User: The target is the nucleoid occlusion factor SlmA from Shewanella sp.

Target sequence: MAVSPKINRREHILQCLAQMLETSPGQRITTAKLASEVGVSEAALYRHFPSKARMFEGLIEFIEESLLSRINIIMDDEKDTMRRCQLVLQLLLIFAERNPGISRVLNGDALLGENERLRSRISTLFAKIETQLKQILREKTLREGKGFNLDEAILANLLLAFAEGRIAQFVRSEFKLKPTQHFDEQWRFIQHQLLQS

Starting binder sequence: MREAGRKAAAALEELKKDPSLVLTFFLVLYRFGSAIRANAGDPEAPEMMEIFRELHRRGWAVFEEESKEMARRQ

This is the structural model for those sequences.
Amino acid sequence: MAVSPKINRREHILQCLAQMLETSPGQRITTAKLASEVGVSEAALYRHFPSKARMFEGLIEFIEESLLSRINIIMDDEKDTMRRCQLVLQLLLIFAERNPGISRVLNGDALLGENERLRSRISTLFAKIETQLKQILREKTLREGKGFNLDEAILANLLLAFAEGRIAQFVRSEFKLKPTQHFDEQWRFIQHQLLQS
Amino acid sequence: MREAGRKAAAALEELKKDPSLVLTFFLVLYRFGSAIRANAGDPEAPEMMEIFRELHRRGWAVFEEESKEMARRQ
């Protein structure tokens, strides 16, 4: 597809990278193929990104900013603790579902054979999200003087692992098992268990 | 900073017409956010940040509407 005139060359390269990840599962991304998809020489690619690892880093930075910015907006706009957690999980699932190539980056299989720091950066992103979930839960405990049926750190890990698992199912099924499928029912069950005492 | 904001607003209008432009929109919005951070000392930066957040809300709403339609098919 042609580039919208509203994005620049750097952004177009990242868009094409995400598209290639979606359409070419199991194939290694080469800078030659990426340059062809963008419609430029490899030299032109390298003027924007000095290596393939830096191209992936650019995409990961975009992912980080998109997700973390949305979480900040959720915190501003929603004040209910369980609703905040629900919206953070829903964000991850919808983002992956609507961006299948990016879901391979989040899952990590797109990064096999690439620089090790890329997987570490994804791990750090998920650690940041887990910490945000933990703080959401701890704020309620501190405010109300009453905790959940599970320690907040363990609960945050459980919630994040659920979302990561749905993303993994999506990728492994070649994008057939939608991460958002059944989420409303699954969330109601999870929430009910957490508030039982 | 203003120019990046105008481009992000235009990208939102394109997204409303064609929801497949999701990645395009968020890439343009990301550039706007980066411009704001690079100009944090500018007196207009707080206003631009509010515009950024509103564009993010509206773009995300297009996502949510599409997801609700997909869910109805289940």

Advisor: Every structure and outcome here is a computed prediction, with nothing measured in a lab.

User: Is predicted binding up, down or flat after the binder edits R37L and F63I?

Advisor: Sharply down, so the starting design remains the current lead. On binder helix 2, Arg37 forms a salt bridge with target Glu65, which leucine cannot replace. On helix 3, Phe63 rests against target Ile94 and Arg98, while Ile63 keeps only Arg98. Either loss could contribute.

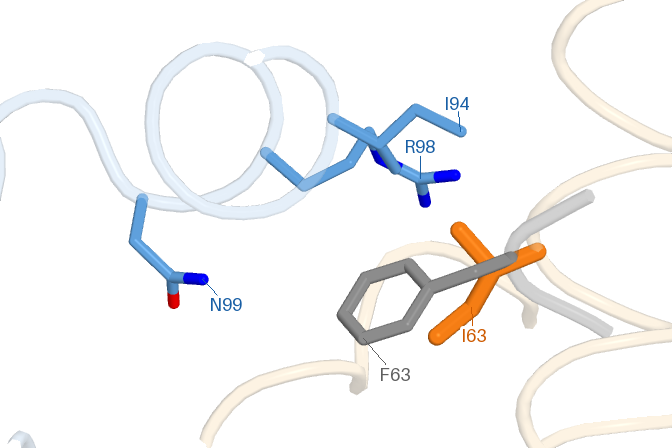
F63I is shown with the old side chain in gray, the new one in orange, and target Ile94, Arg98 and Asn99 in blue. Dashes in these pictures mark polar contacts in a single prediction; a bond that most other predictions lack is treated as absent in the text.

User: Would the E14H and H56R mutant be expected to bind less well than the current lead?

Advisor: Yes, far less well. Binder Glu14, on helix 1, only grazes target Lys6, while His56, on helix 3, lies against target Arg70 and Ile73. The mutant cannot be placed reliably on the target, so its contacts are unknown. Repulsion between the new arginine and target Arg70 is one possibility.

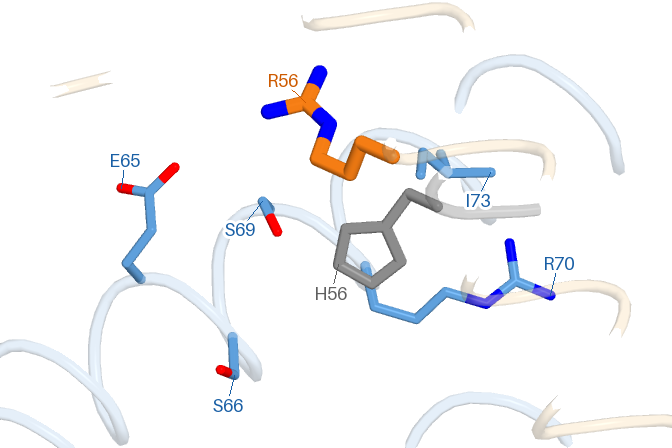
H56R is shown with target Glu65, Ser66, Ser69, Arg70 and Ile73.

User: Do H56Q and Q74W give better predicted affinity than the current lead has?

Advisor: No, much poorer affinity. The edits replace binder His56, which touches target Arg70 and Ile73, and the binder's terminal Gln74, which has no stable partner. Again no trustworthy binding arrangement emerges, so contacts cannot tell which edit does the damage.

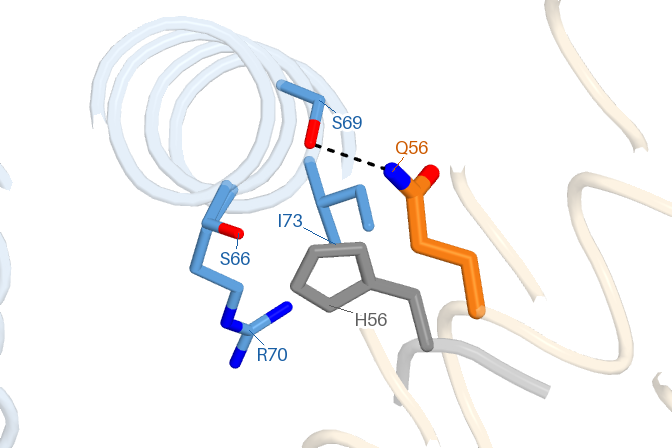
H56Q is shown with target Ser66, Ser69, Arg70 and Ile73.

User: Does H56N alone tend to improve or spoil modelled binding?

Advisor: It tends to improve it, and this mutant becomes the current lead. Binder Asn56 keeps the contact with target Ile73 and forms a hydrogen bond to target Arg70, where histidine simply packs. Its short amide probably puts an acceptor at a good distance from the arginine. Nearby, binder Trp60 shifts from target Ile94 to Phe95.

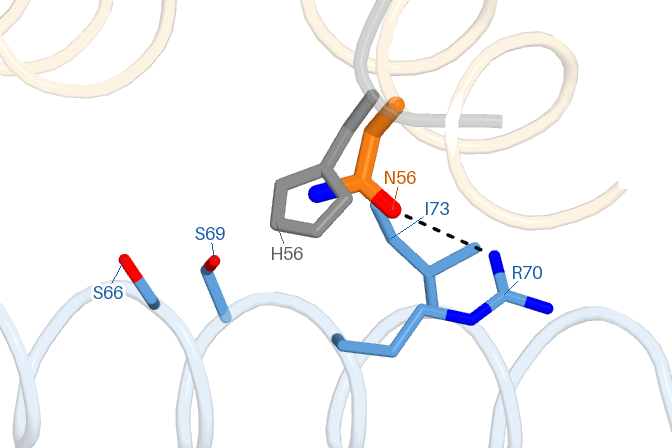
H56N is shown with target Ser66, Ser69, Arg70 and Ile73.

User: Up, down or flat: predicted binding after F63W and A71R?

Advisor: Down. Both edits lie on binder helix 3. Phe63 touches only target Arg98 in the current lead, whereas Trp63 also reaches target Ile94, Phe95 and Asn99. Arg71 adds a hydrogen bond to target Thr180 where alanine has no partner. However, binder Pro19, Leu23 and Phe52 all lose contacts, so the added bulk may shift how the binder sits.

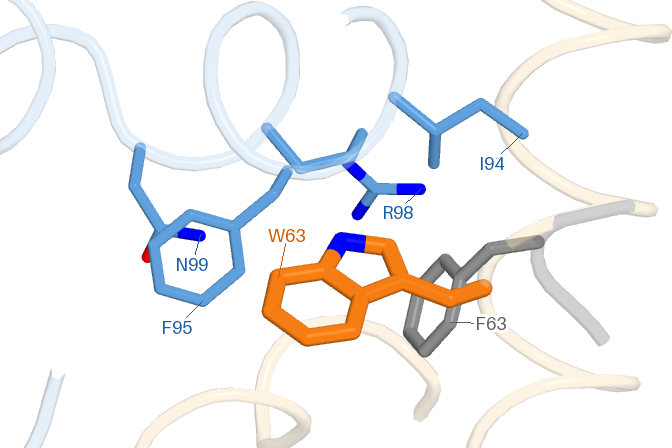
F63W is shown with target Ile94, Phe95, Arg98 and Asn99.

User: Would the P19E mutant be predicted to bind less well than the current lead?

Advisor: No, about as well, and the edit is not kept. Pro19, in a binder loop, hydrogen-bonds to target Arg98 through its backbone. Glu19 forms a salt bridge with that same arginine instead, which looks like an even trade.

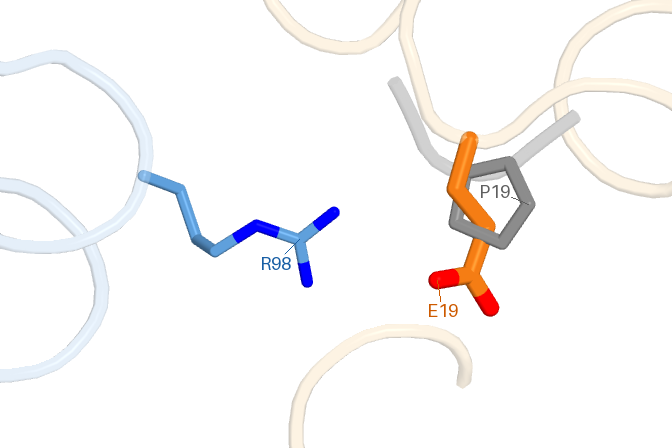
P19E is shown with target Arg98.

User: Does K16E give the binder better computed affinity than the current lead has?

Advisor: No, about equal affinity, so the current lead stands. Neither lysine nor glutamate at this helix 1 position makes lasting contact with the target, which probably explains why reversing the charge matters so little.

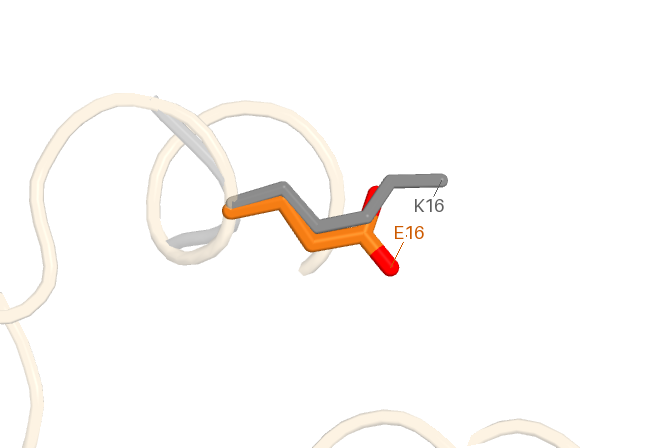
K16E is shown with no target residue close enough to be drawn.

User: Are N56L and Q74D together expected to improve or spoil binding?

Advisor: They are expected to spoil it badly. Binder Leu56 touches target Ser69 and Ile73 but cannot make asparagine's hydrogen bond to target Arg70. At the binder's end, Gln74 hydrogen-bonds to target Gln181 in the current lead, while Asp74 merely touches it. Binder Pro19 and Arg31 lose hydrogen bonds too, so the cost may be spread over several polar contacts.

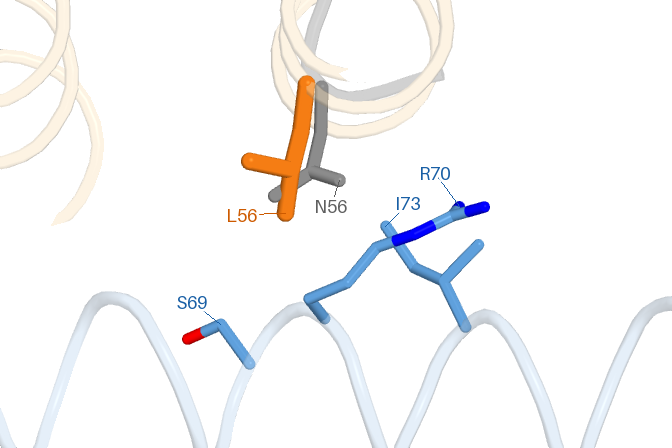
N56L is shown with target Ser69, Arg70 and Ile73.

User: After Y30F, is modelled binding up, down or flat?

Advisor: Down. On binder helix 2, Tyr30 lies against target Phe62 and Glu65, and Phe30 keeps both while adding target Glu61. The local contacts do not explain the drop, though a ring with a hydroxyl may suit those acidic neighbours better.

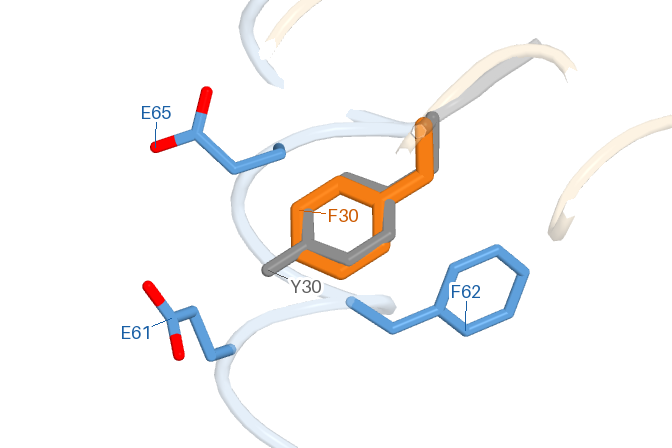
Y30F is shown with target Glu61, Phe62 and Glu65.

User: Would a mutant with A10E and F63I be expected to bind less well than the current lead?

Advisor: No, it is predicted to bind better, and it becomes the current lead, with both edits joining H56N. On helix 1, Glu10 brushes target Lys6, an opposite charge that Ala10 does not contact. Ile63 only skims target Ile94 and Arg98, in place of phenylalanine's firmer contact with Arg98, and binder Trp60 regains target Ile94. Neither edit can be credited alone. Since F63I is tolerated here, R37L looks the likelier cause of the first mutant's decline.

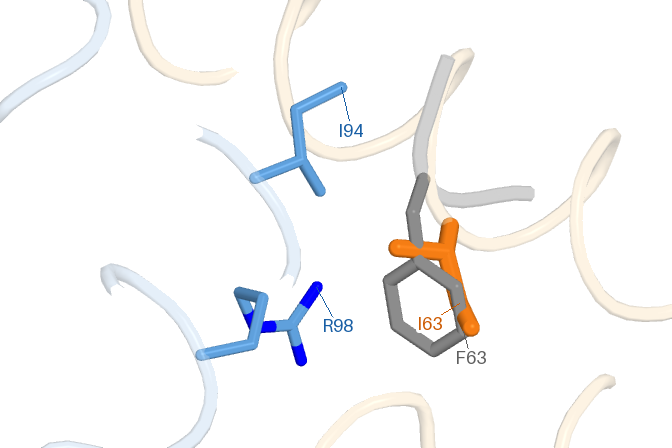
F63I is shown with target Ile94 and Arg98.

User: Does R57Y give better predicted affinity than the current lead has?

Advisor: No, much poorer affinity. Arg57, on binder helix 3, lies along target Ile73 and forms a salt bridge with target Asp77. Tyrosine gives up both and scarcely reaches target Arg70. This site appears to need a long, flexible side chain with a positive tip.

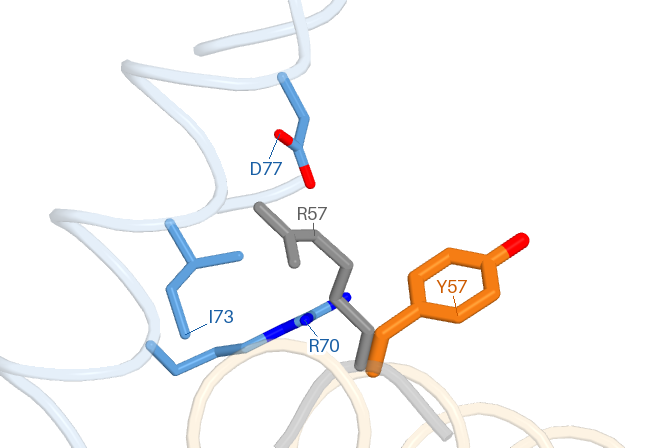
R57Y is shown with target Arg70, Ile73 and Asp77.

User: Do R37K and K68R tend to improve or spoil computed binding?

Advisor: They seem to do neither, and are not carried forward. Binder Lys37 preserves arginine's salt bridge to target Glu65, suggesting that the charge is what counts there. Position 68, on helix 3, stays clear of the target with either residue.

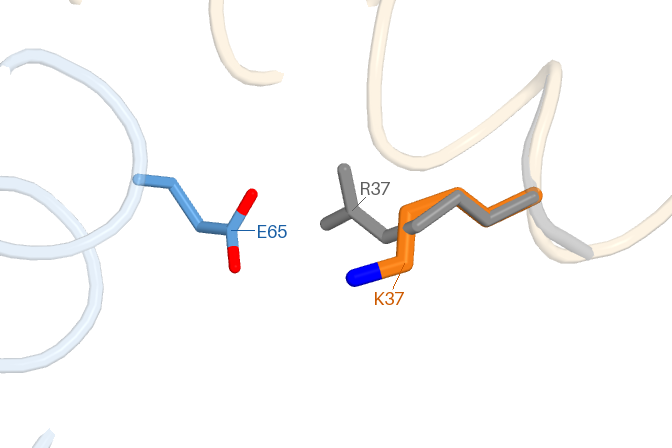
R37K is shown with target Glu65.

User: Is predicted binding up, down or flat with F26L?

Advisor: Up, and F26L is carried into the current lead. On binder helix 2, phenylalanine and leucine both nestle against target Phe62 and Phe95. The unchanged partners leave the gain unexplained, although the smaller, more flexible leucine may fit those rings more comfortably.

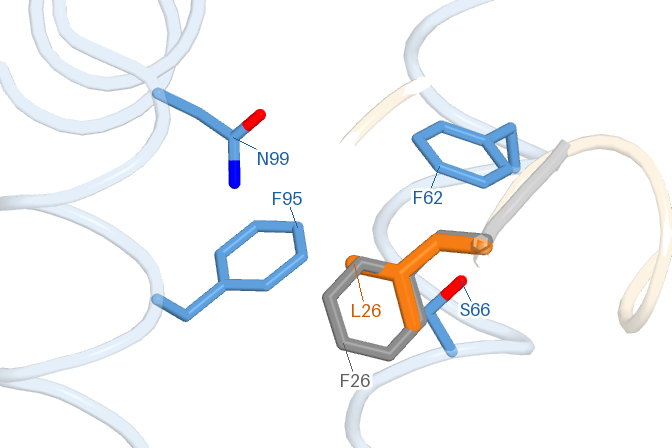
F26L is shown with target Phe62, Ser66, Phe95 and Asn99.

User: Would the G33R mutant be predicted to bind less well than the current lead?

Advisor: No, about as well, so glycine stays. Gly33, on binder helix 2, has no target partner, while Arg33 reaches target Glu65 and forms a salt bridge. Binder Arg37 already pairs with that glutamate, so another positive charge may add little.

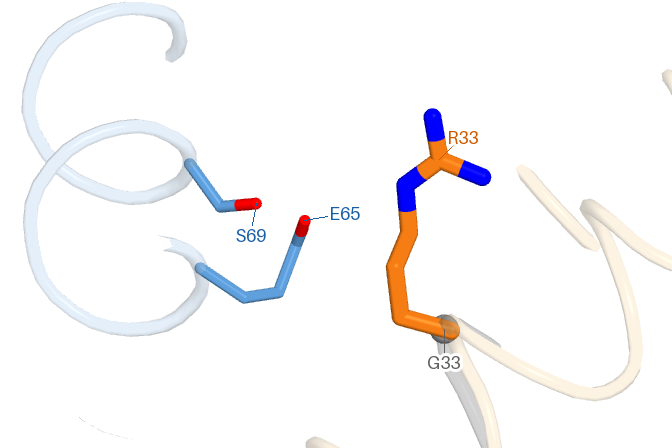
G33R is shown with target Glu65 and Ser69.

User: Do K7Y and V22N give better modelled affinity than the current lead has?

Advisor: No, about equal affinity, and neither is kept. On helix 1, Tyr7 settles against target Lys6, which Lys7 only grazes. On helix 2, Asn22 retains valine's contact with target Arg98 and adds hydrogen bonds to it and to target Asn99. Those bonds may only repay the cost of taking polar groups out of water.

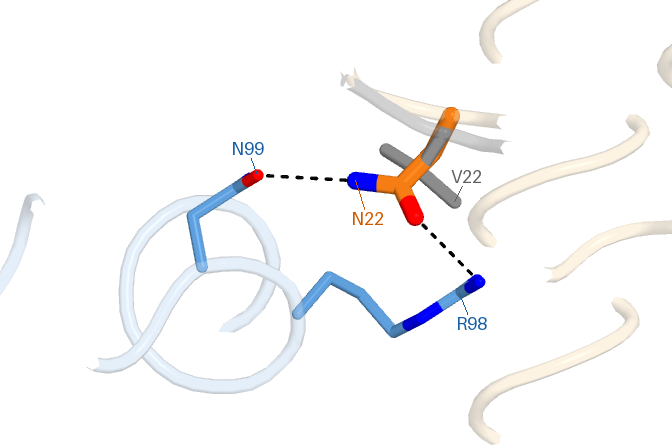
V22N is shown with target Arg98 and Asn99.

User: Is the pair K7I and N56W predicted to improve or spoil binding?

Advisor: It seems to do neither, leaving the current lead in place. Binder Ile7 makes fuller contact with target Lys6 than lysine does. Trp56 loses the hydrogen bond to target Arg70 but spreads across target Ser66, Arg70 and Ile73. Broad packing that includes the arginine, which Leu56 lacks, may compensate, though K7I could also mask a loss.

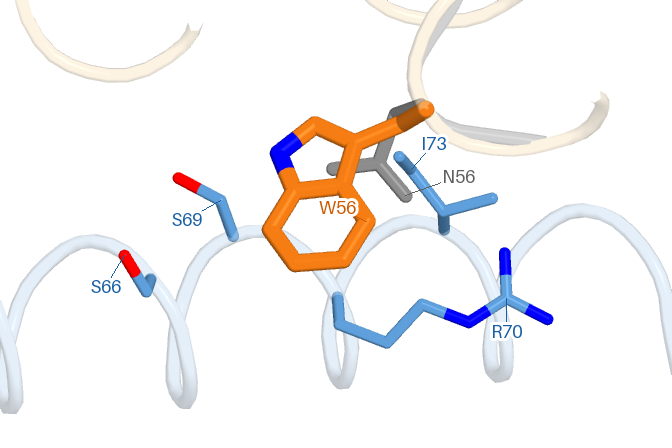
N56W is shown with target Ser66, Ser69, Arg70 and Ile73.

User: Up, down or flat: computed binding after Y30R and R57L?

Advisor: Down. Binder Arg30 keeps tyrosine's contacts with target Phe62 and Glu65 and forms a salt bridge to the latter, but it loses target Glu61 and approaches the like charge of target Arg10. Binder Leu57 gives up target Ile73 and the salt bridge to Asp77. That echoes R57Y, although either edit could be responsible.

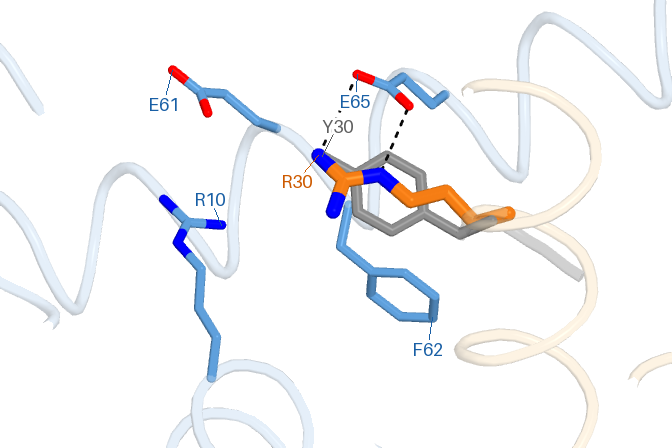
Y30R is shown with target Arg10, Glu61, Phe62 and Glu65.

User: Would the L23S and E64F mutant be expected to bind less well than the current lead?

Advisor: No, about as well, and it is set aside. On helix 2, Ser23 trades leucine's packing against target Gln15 and Phe62 for hydrogen bonds to target Asn99 and the Arg98 backbone. On helix 3, Glu64 touches target Ile94, while Phe64 also reaches target Leu87 and Leu91. Gains and losses may cancel.

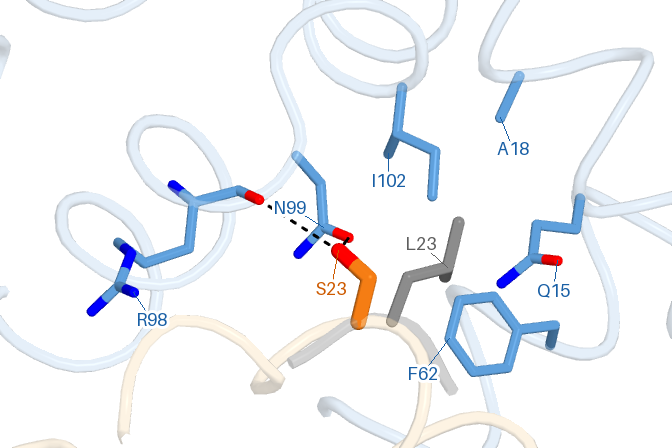
L23S is shown with target Gln15, Phe62, Arg98 and Asn99 among its neighbours.

User: Does R53W give better predicted affinity than the current lead has?

Advisor: No, poorer affinity. On binder helix 3, Trp53 keeps arginine's contact with target Ile73 but loses the salt bridge to target Asp76. Binder Asn56 also loses its hydrogen bond to target Arg70, and binder Arg31 its salt bridge to target Glu11. Hydrophobic bulk seems a poor substitute for charge here.

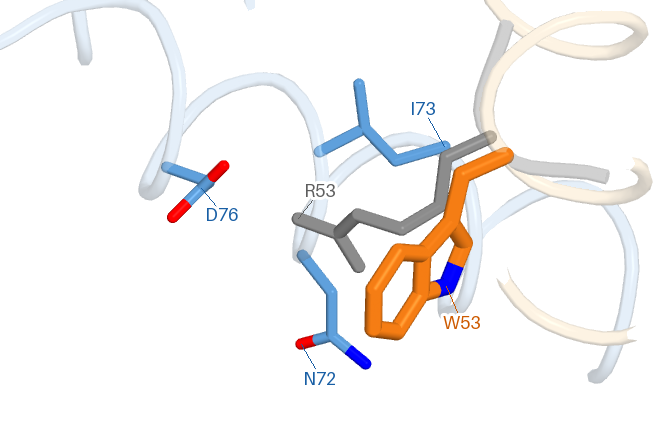
R53W is shown with target Asn72, Ile73 and Asp76.

User: Which design comes out best overall?

Advisor: The current lead, carrying A10E, F26L, H56N and F63I. It is predicted to bind far better than the starting design, and its interface is modelled with confidence.

Its sequence is: MREAGRKAAEALEELKKDPSLVLTFLLVLYRFGSAIRANAGDPEAPEMMEIFRELNRRGWAVIEEESKEMARRQ

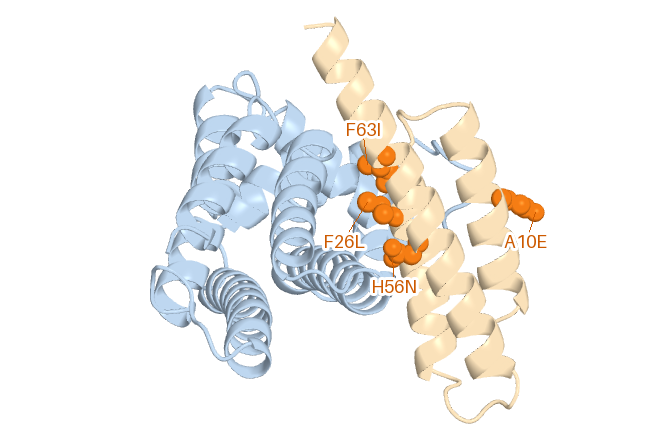
The whole complex is shown with the target in pale blue, the binder in pale orange, and the side chains changed by A10E, F26L, H56N and F63I as orange spheres.

User: What does this target want from a binder?

Advisor: The predictions favor hydrophobic contacts from binder helices 2 and 3, flanked by positive side chains that meet the target's acidic residues. Binder Leu23, Leu26, Leu27 and Tyr30 gather around target Phe62, with leucine preferred to phenylalanine at 26 and tyrosine preferred to phenylalanine at 30. Binder Trp60 covers target Leu91, Ile94 and Phe95, though no mutant tests it.

Among the charged positions, binder Arg57 pairs with target Asp77 and binder Arg53 with target Asp76, and an aromatic replacement at either lowers predicted binding. Position 37 appears to accept arginine or lysine opposite target Glu65. Binder Arg31, also untested, pairs with target Glu11.

At binder position 56, the predictions favor asparagine, hydrogen-bonded to target Arg70. Tryptophan appears tolerable, while arginine, glutamine and leucine each occur in a double mutant that fares much worse. Binder Glu10 and Ile63 are favored as a pair.

The predictions argue against removing the positive charges at 53, 57 and probably 37, dropping the hydroxyl at 30, or enlarging 63 and 71 together. They also give little reason to add contacts for their own sake, since new polar links from positions 19, 22 and 33 come with no clear gain in expected binding.